# Side-chain choices in a minibinder for molybdopterin synthase

A tryptophan on a β-strand marked the binding site on molybdopterin synthase catalytic subunit 2 from Actinomycetes. Variants of a 76-residue minibinder were compared at this site, each against the template, meaning the best design up to that point. All structures and effects on binding came from computation rather than experiment.

Target sequence: MTDTLSPVRLTRIDERPLDPAEVERAVSGPEYGAVVVFTGKVRDHDSGQPVSALEYSAHPQAEQFLHRVCAEVARESGLPVAVAHRVGALTIGDLAVVAAVAAPHRAEAFTTCAALIDRIKHEVPIWKRQQFADGMSEWVNACGH

Starting binder sequence: EFNDLEEMDAEARKLAREAIAKGEKEFNVVVQSPKGLEVLLFVLKEKDGSYTVLLGYYENGKMIKSDPETVPAPNQ

Computed backbone of the complex, before any changes:
């Protein structure tokens, strides 16, 4: 039996605040000279409108879809990946998502992390509800529609 | 306007079928009532041409149930 670690090092849907250091550590290893960590934060505007709060909600199968995306990206790139996505009520500046990719060299890490984030936005059933400064709210998915 | 969750579910599923018939790669919509009932729809075209259809059912901002569904690729 080999001691090969799964290249999908962490996939989590979490109600608690995210820890970027945990996600980074999950992909780290002596063979990787570059680690890219992406943090997605709640902004104070969306579509030109001021935002006061966000709520994320995940379909019960969302963690399975998140793992599938991570597994596919890891297989295609040959690199370890980790992702945590927050759900529940968030305010401006809170972390909504943290993703990490480790690679021997930086170009691979950047390219893979960008692809990972794009696929998470489109292929994982997480919805967000934005509360705007004027008191209106609306649901959009993670891709911003 | 929608009076109950069954009517809202039927509308959401109709919209999913319409998106699938148009060949949409992804489609998301909310069906809402004035009484705080909502159905959230996630539609994703899979690599094999089938579709994943997931629904989340909400009352006053809280999910109360969900249904997964896979739809086969449309026939030619």
């Amino acid at each position: 039996m080999t001691d090969t670690l799964s290249p999908v090092r962490l996939t989590r849907i979490d109600e608690r605040p995210l820890d970027p250091a945990e996600v980074e550590r999950a992909v780290s290893g002596p063979e990787y000279g570059a680690v890219v960590v992406f943090t997605g934060k709640v902004r104070d505007h969306d579509s030109g409108q001021p935002v006061s709060a966000l709520e994320y909600s995940a379909h019960p199968q969302a963690e399975q879809f998140l793992h599938r995306v991570c597994a596919e990206v890891a297989r295609e790139s040959g690199l370890p990946v980790a992702v945590a996505h927050r759900v529940g009520a968030l305010t401006i500046g809170d972390l909504a998502v943290v993703a990490a990719v480790a690679a021997p060299h930086r170009a691979e890490a950047f390219t893979t992390c960008a692809a990972l984030i794009d696929r998470i936005k489109h292929e994982v059933p997480i919805w967000k509800r934005q509360q705007f400064a004027d008191g209106m709210s609306e649901w959009v998915n993670a891709c911003g529609h | 306007e929608f009076n109950d969750l069954e009517e809202m579910d039927a509308e959401a599923r109709k919209l999913a079928r319409e998106a699938i018939a148009k060949g949409e790669k992804e489609f998301n919509v909310v069906v809402q009532s004035p009484k705080g009932l909502e159905v959230l729809l996630f539609v994703l075209k899979e690599k094999d041409g089938s579709y994943t259809v997931l629904l989340g059912y909400y009352e006053n901002g809280k999910m109360i149930k969900s249904d997964p569904e896979t739809v086969p690729a449309p026939n030619q």

That tryptophan, W127, lay against binder L40, as did target W139. Other side chains on the binder's strands met target H59, F65 and P125.

## The second and third binder strands

L44P, on the second strand, left the prediction essentially unchanged and was not kept. Leucine had rested against target E123, whereas proline only grazed target S57. The binder sat differently in this variant, so the tie said little about proline in the original arrangement.

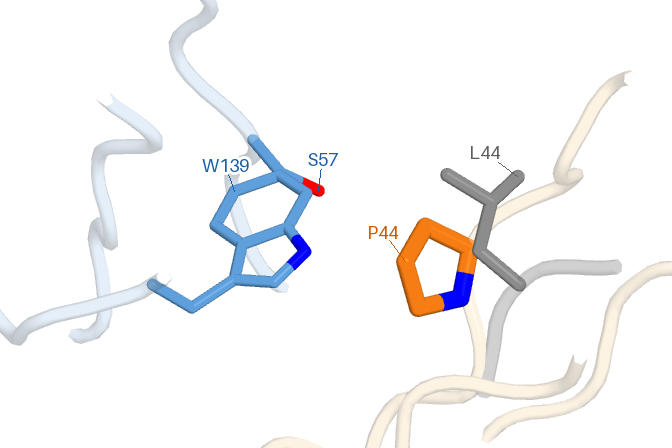
L44P near target S57 and W139, with the old binder superposed on the new placement, the old side chain gray, the new one orange and target residues blue. Each close-up shows one of several predicted models, with close polar atoms joined by dashes; the text counts only contacts that most of the models share.

L40Y was predicted to destabilize the complex severely and was discarded. Leucine had fitted against target W127 and W139, but with tyrosine the binder could not be placed reliably. The larger, rigid ring may have been difficult to accommodate beside the tryptophans.

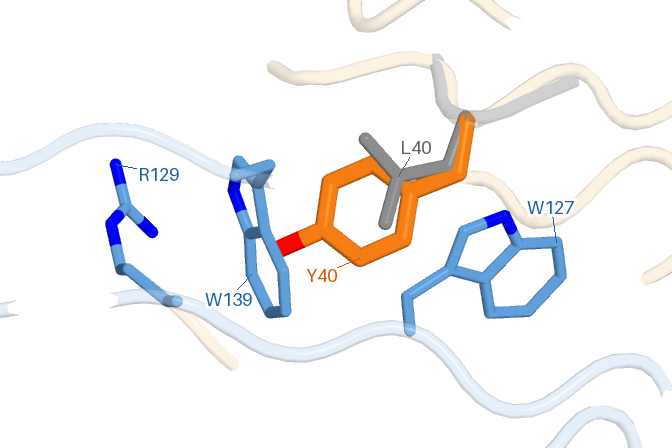
L40Y overlaid on the template's placement, with target W127, R129 and W139.

L40F came out far behind as well, again with no dependable binding geometry, so leucine stayed. Because phenylalanine lacks tyrosine's hydroxyl, the shared problem was probably the size or shape of the ring.

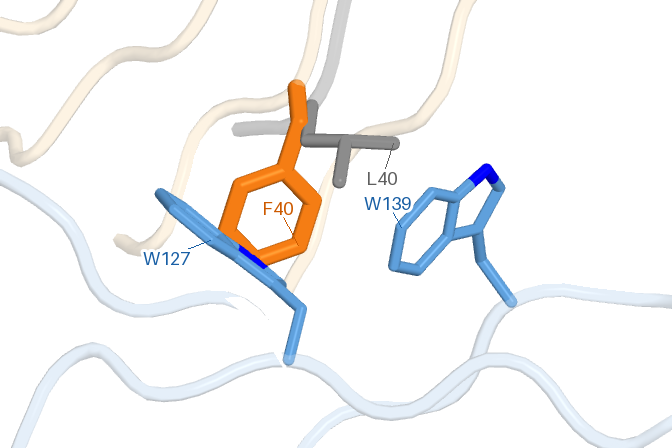
L40F overlaid on the template's placement, with target W127 and W139.

Y58K, on the third strand, was predicted to stabilize the complex, and this variant became the template. Tyrosine had hydrogen-bonded to target S57 and leaned on target W139. Lysine kept the hydrogen bond and exchanged the tryptophan contact for a salt bridge to target E55, a plausible source of the gain. Elsewhere, binder Q32 reached W139, and the backbones of binder L41 and L55 formed hydrogen bonds to target W127 and H59, respectively.

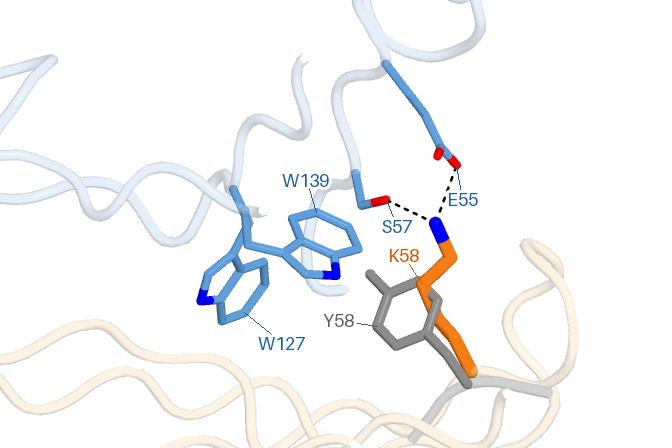
Y58K with target E55, S57, W127 and W139.

F42D fell far behind the new template in the prediction and was dropped. The phenylalanine on the second strand had nestled among target F65, E123, V124, P125 and W127, while the variant had no trustworthy placement. Aspartate would leave this largely nonpolar patch uncovered and bring a negative charge near E123, both likely penalties.

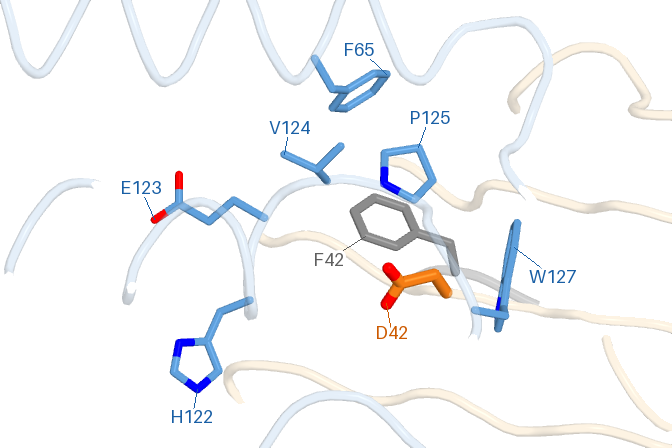
F42D overlaid on the template's placement, with target F65, E123, V124, P125 and W127.

## A flanking loop and the first strand

G61A made no appreciable difference to the prediction, and glycine stayed. Both residues merely brushed target E55 from a binder loop, so the added methyl group apparently had little to engage.

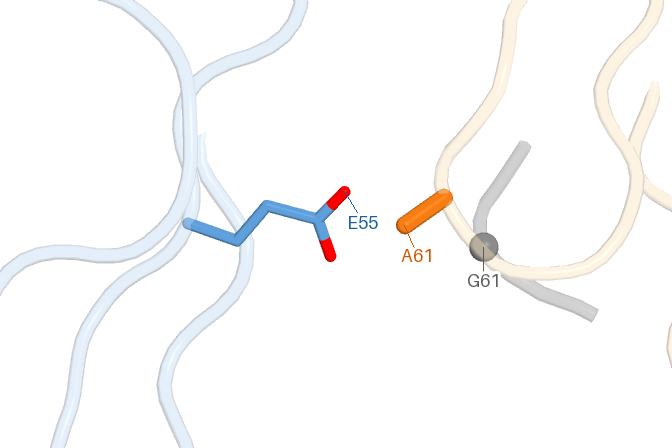
G61A beside target E55.

N28K, on the first strand, came out ahead in the prediction and joined Y58K in the template. Asparagine had been lying against target A142. Lysine instead ran alongside target W127 and hydrogen-bonded to the backbone of target K121, V124 and I126, while binder L44 gained contact with target F65. Lysine probably suited the site because its hydrocarbon stem can cover a ring while its ammonium tip donates hydrogen bonds to backbone carbonyls.

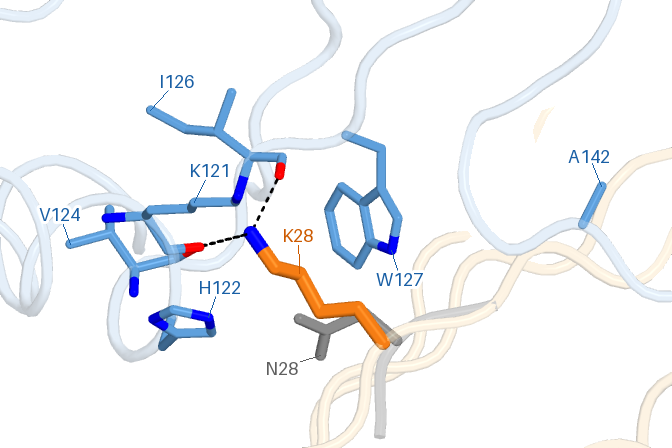
N28K with target K121, V124, I126, W127 and A142.

## The strands facing target F65 and W127

T52D was predicted to destabilize the complex greatly, and threonine was retained. On the third strand it had touched target F65, but the aspartate variant gave no reliable arrangement. Threonine offers an aromatic ring a methyl group, and a carboxylate, which is costly to remove from water, was presumably a poor replacement.

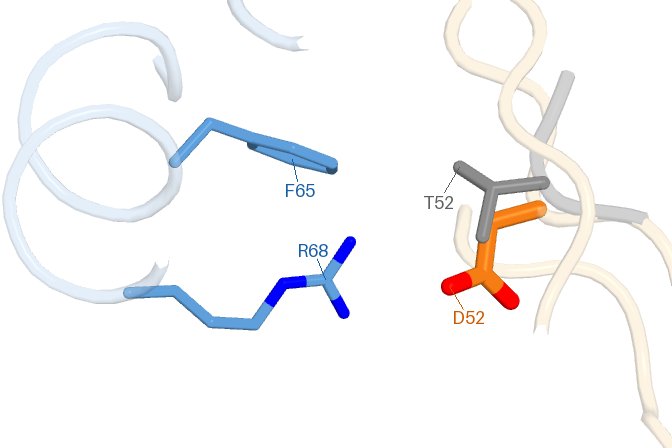
T52D overlaid on the template's placement, with target F65 and R68.

L41W finished far behind in the prediction and was rejected. Leucine had hydrogen-bonded to target W127 through its backbone, and the variant's position on the target was uncertain. Tryptophan has the same backbone groups, so that contact alone did not explain the loss. Its bulk may have disturbed the binder's own fold.

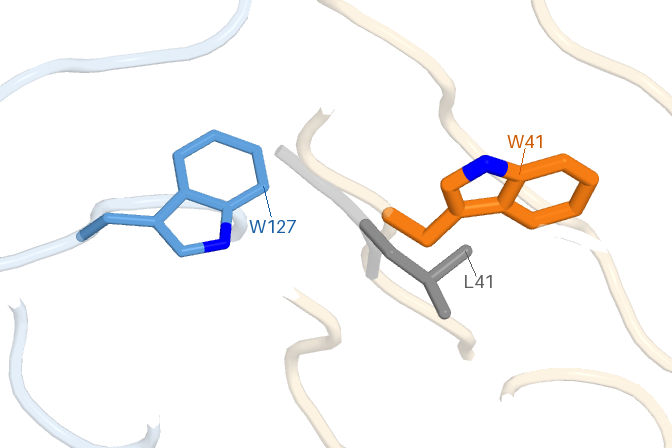
L41W overlaid on the template's placement, with target W127.

L40E strongly destabilized the predicted complex and was set aside. Glutamate still touched target W127 but lost leucine's contact with target W139, and binder P68 parted from target Q61. Together with the aromatic substitutions, this suggested that position 40 needed both a nonpolar side chain and a moderate size.

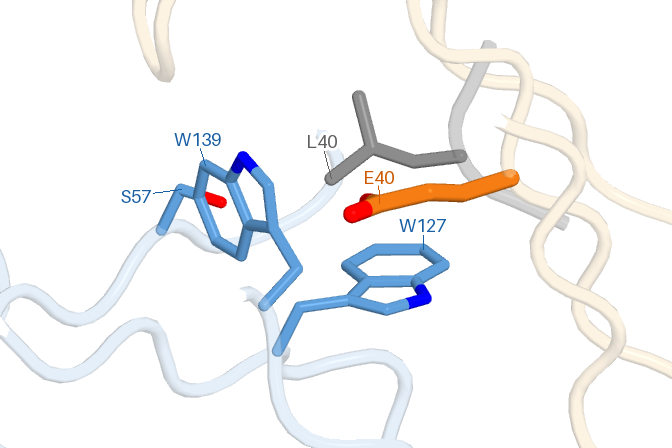
L40E with target S57, W127 and W139.

L54F, on the third strand, came out behind in the prediction, so leucine remained. Phenylalanine met the same target residues, H59, F65 and P125, but binder F42 and L44 both lost contact with F65, suggesting that the larger ring crowded its neighbours. New links elsewhere did not compensate: binder E26 hydrogen-bonded to target H122, and binder K47 formed a salt bridge with target E76 while also approaching the like charge of target R119.

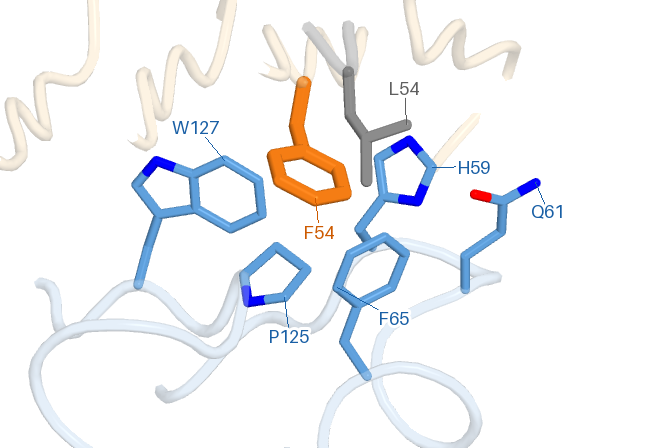
L54F with target H59, F65 and P125.

With L44S, the complex was predicted to be much less stable, and the template stood. Leucine had by now been touching both target F65 and E123, whereas the serine variant could not be positioned with any certainty. Losing nonpolar cover for F65 may have been responsible. The earlier tie with proline had involved another template and a different binding arrangement.

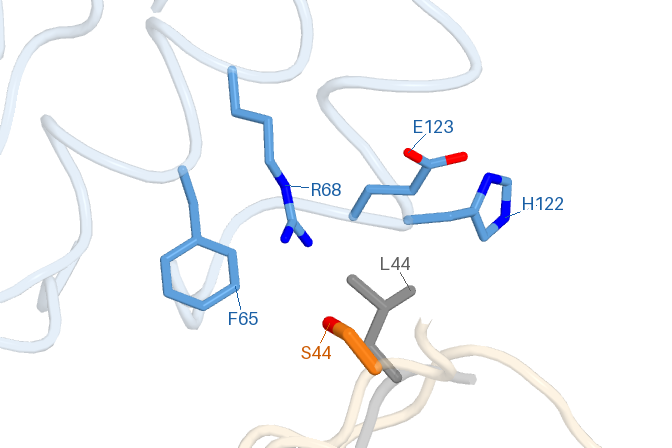
L44S overlaid on the template's placement, with target F65, R68, H122 and E123.

## The rim of the interface

G61K came out level in the prediction and was not adopted. Glycine had skimmed target E55, and lysine made only glancing contact with target E55 and R129. Unlike binder K58, it formed no salt bridge, so proximity to an acidic residue was apparently not enough.

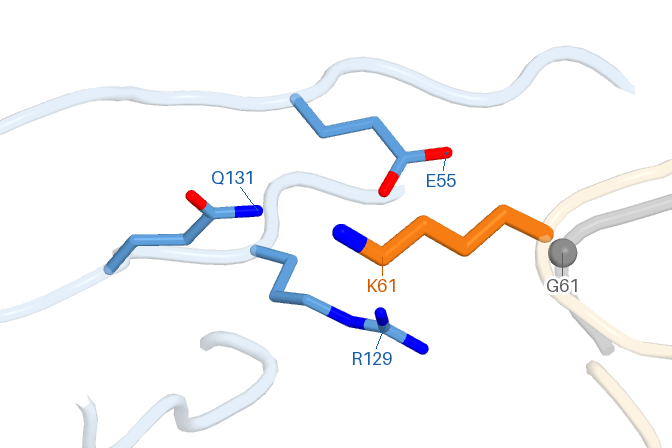
G61K with target E55, R129 and Q131.

P68S, on the fourth strand, was predicted to stabilize the complex and entered the template. Proline had pressed against target Q61, which serine scarcely reached, but the backbone of neighbouring binder D67 gained a hydrogen bond to target H59. Proline restricts backbone geometry, and replacing it may have let the strand settle into a position that allowed this bond.

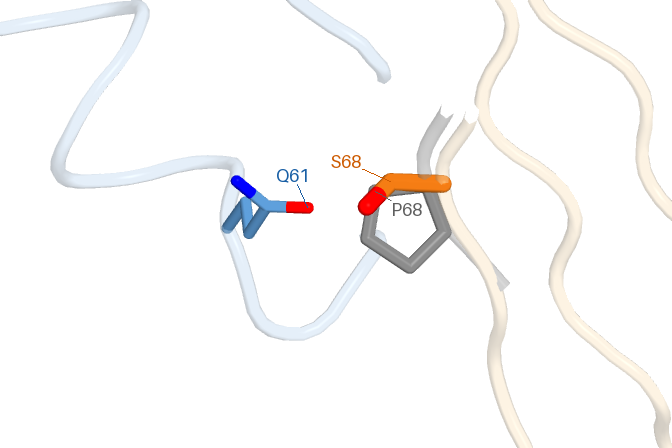
P68S beside target Q61.

P34S had a neutral predicted effect and was not carried forward. Neither residue made lasting contact with the target from this binder loop, so removing a proline here seemed to offer the interface nothing.

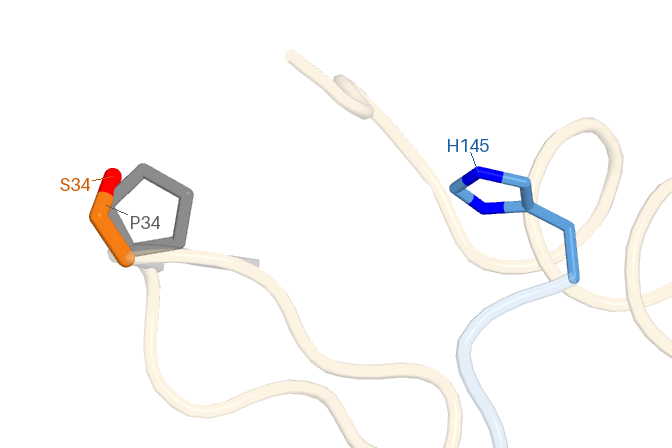
P34S with target H145.

S33N roughly tied with the template in the prediction, and serine was kept. This position on the first strand had no persistent partner on the target, and the longer polar side chain found none either.

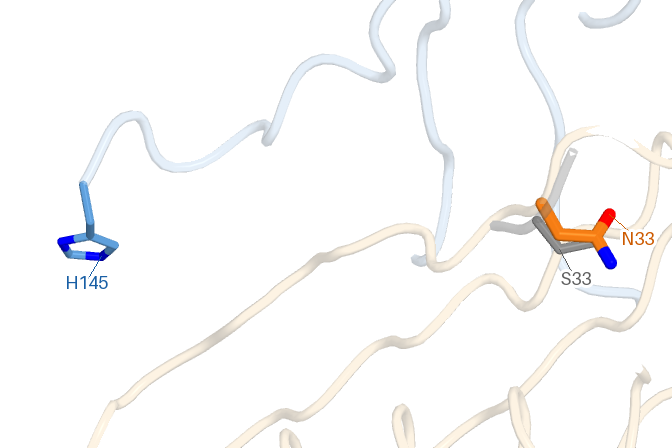
S33N with target H145.

E38L, on the second strand, came out neither ahead nor behind in the prediction, leaving the template unchanged. Leucine preserved glutamate's contact with target W139 but not its hydrogen bond. Binder V30 gained a backbone hydrogen bond with target N141, while binder L40 lost touch with W139. These changes may have cancelled out.

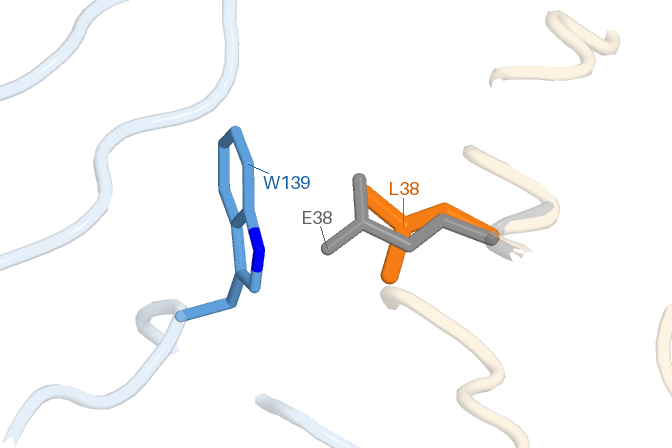
E38L beside target W139.

F2L left predicted stability about where it was and was not retained. Near the binder's amino terminus, phenylalanine had only grazed target H145, and leucine made no sustained contact, so there was probably little to lose.

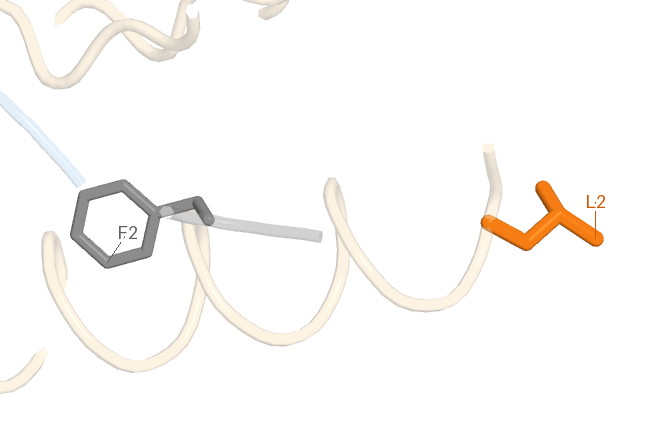
F2L with the old binder superposed on the new placement and no target residue close enough to draw.

## The interface as a whole

The best design combined Y58K, N28K and P68S. It came out far ahead of the starting binder in the prediction, and its interface was modelled with confidence.

Final binder sequence: EFNDLEEMDAEARKLAREAIAKGEKEFKVVVQSPKGLEVLLFVLKEKDGSYTVLLGYKENGKMIKSDSETVPAPNQ

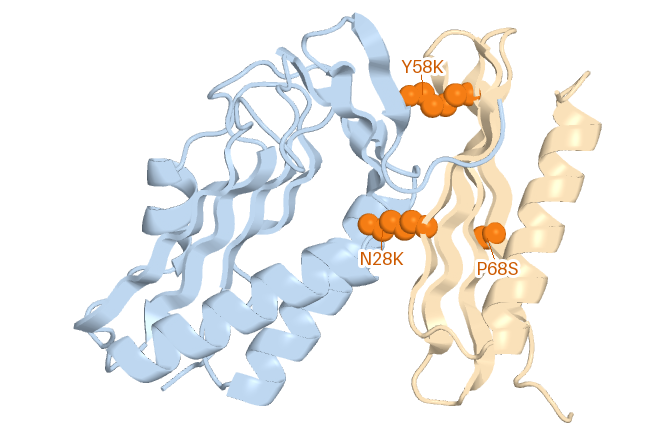
The final complex, with the target pale blue, the binder pale orange and side chains that differ from the start as orange spheres.

The predictions favored a nonpolar centre of well-matched size: binder L40 against target W127 and W139, F42 across the target patch around P125, and L54 against target H59, F65 and P125. Binder L44 and T52 completed the cover of F65.

Around that centre, they favored lysines with specific partners, at position 28 for the target backbone at K121, V124 and I126, and at position 58 for target E55 and S57. The backbones of binder L41, L55 and D67 also supplied hydrogen bonds, and serine was preferred to proline at 68. The substitutions tried at binder positions 2, 33, 34, 38 and 61 mattered little.

For this binding arrangement, the predictions argued against aromatic replacements for the binder's leucines at 40, 41 and 54, acidic side chains at 40, 42 and 52, and a small polar residue such as serine at 44.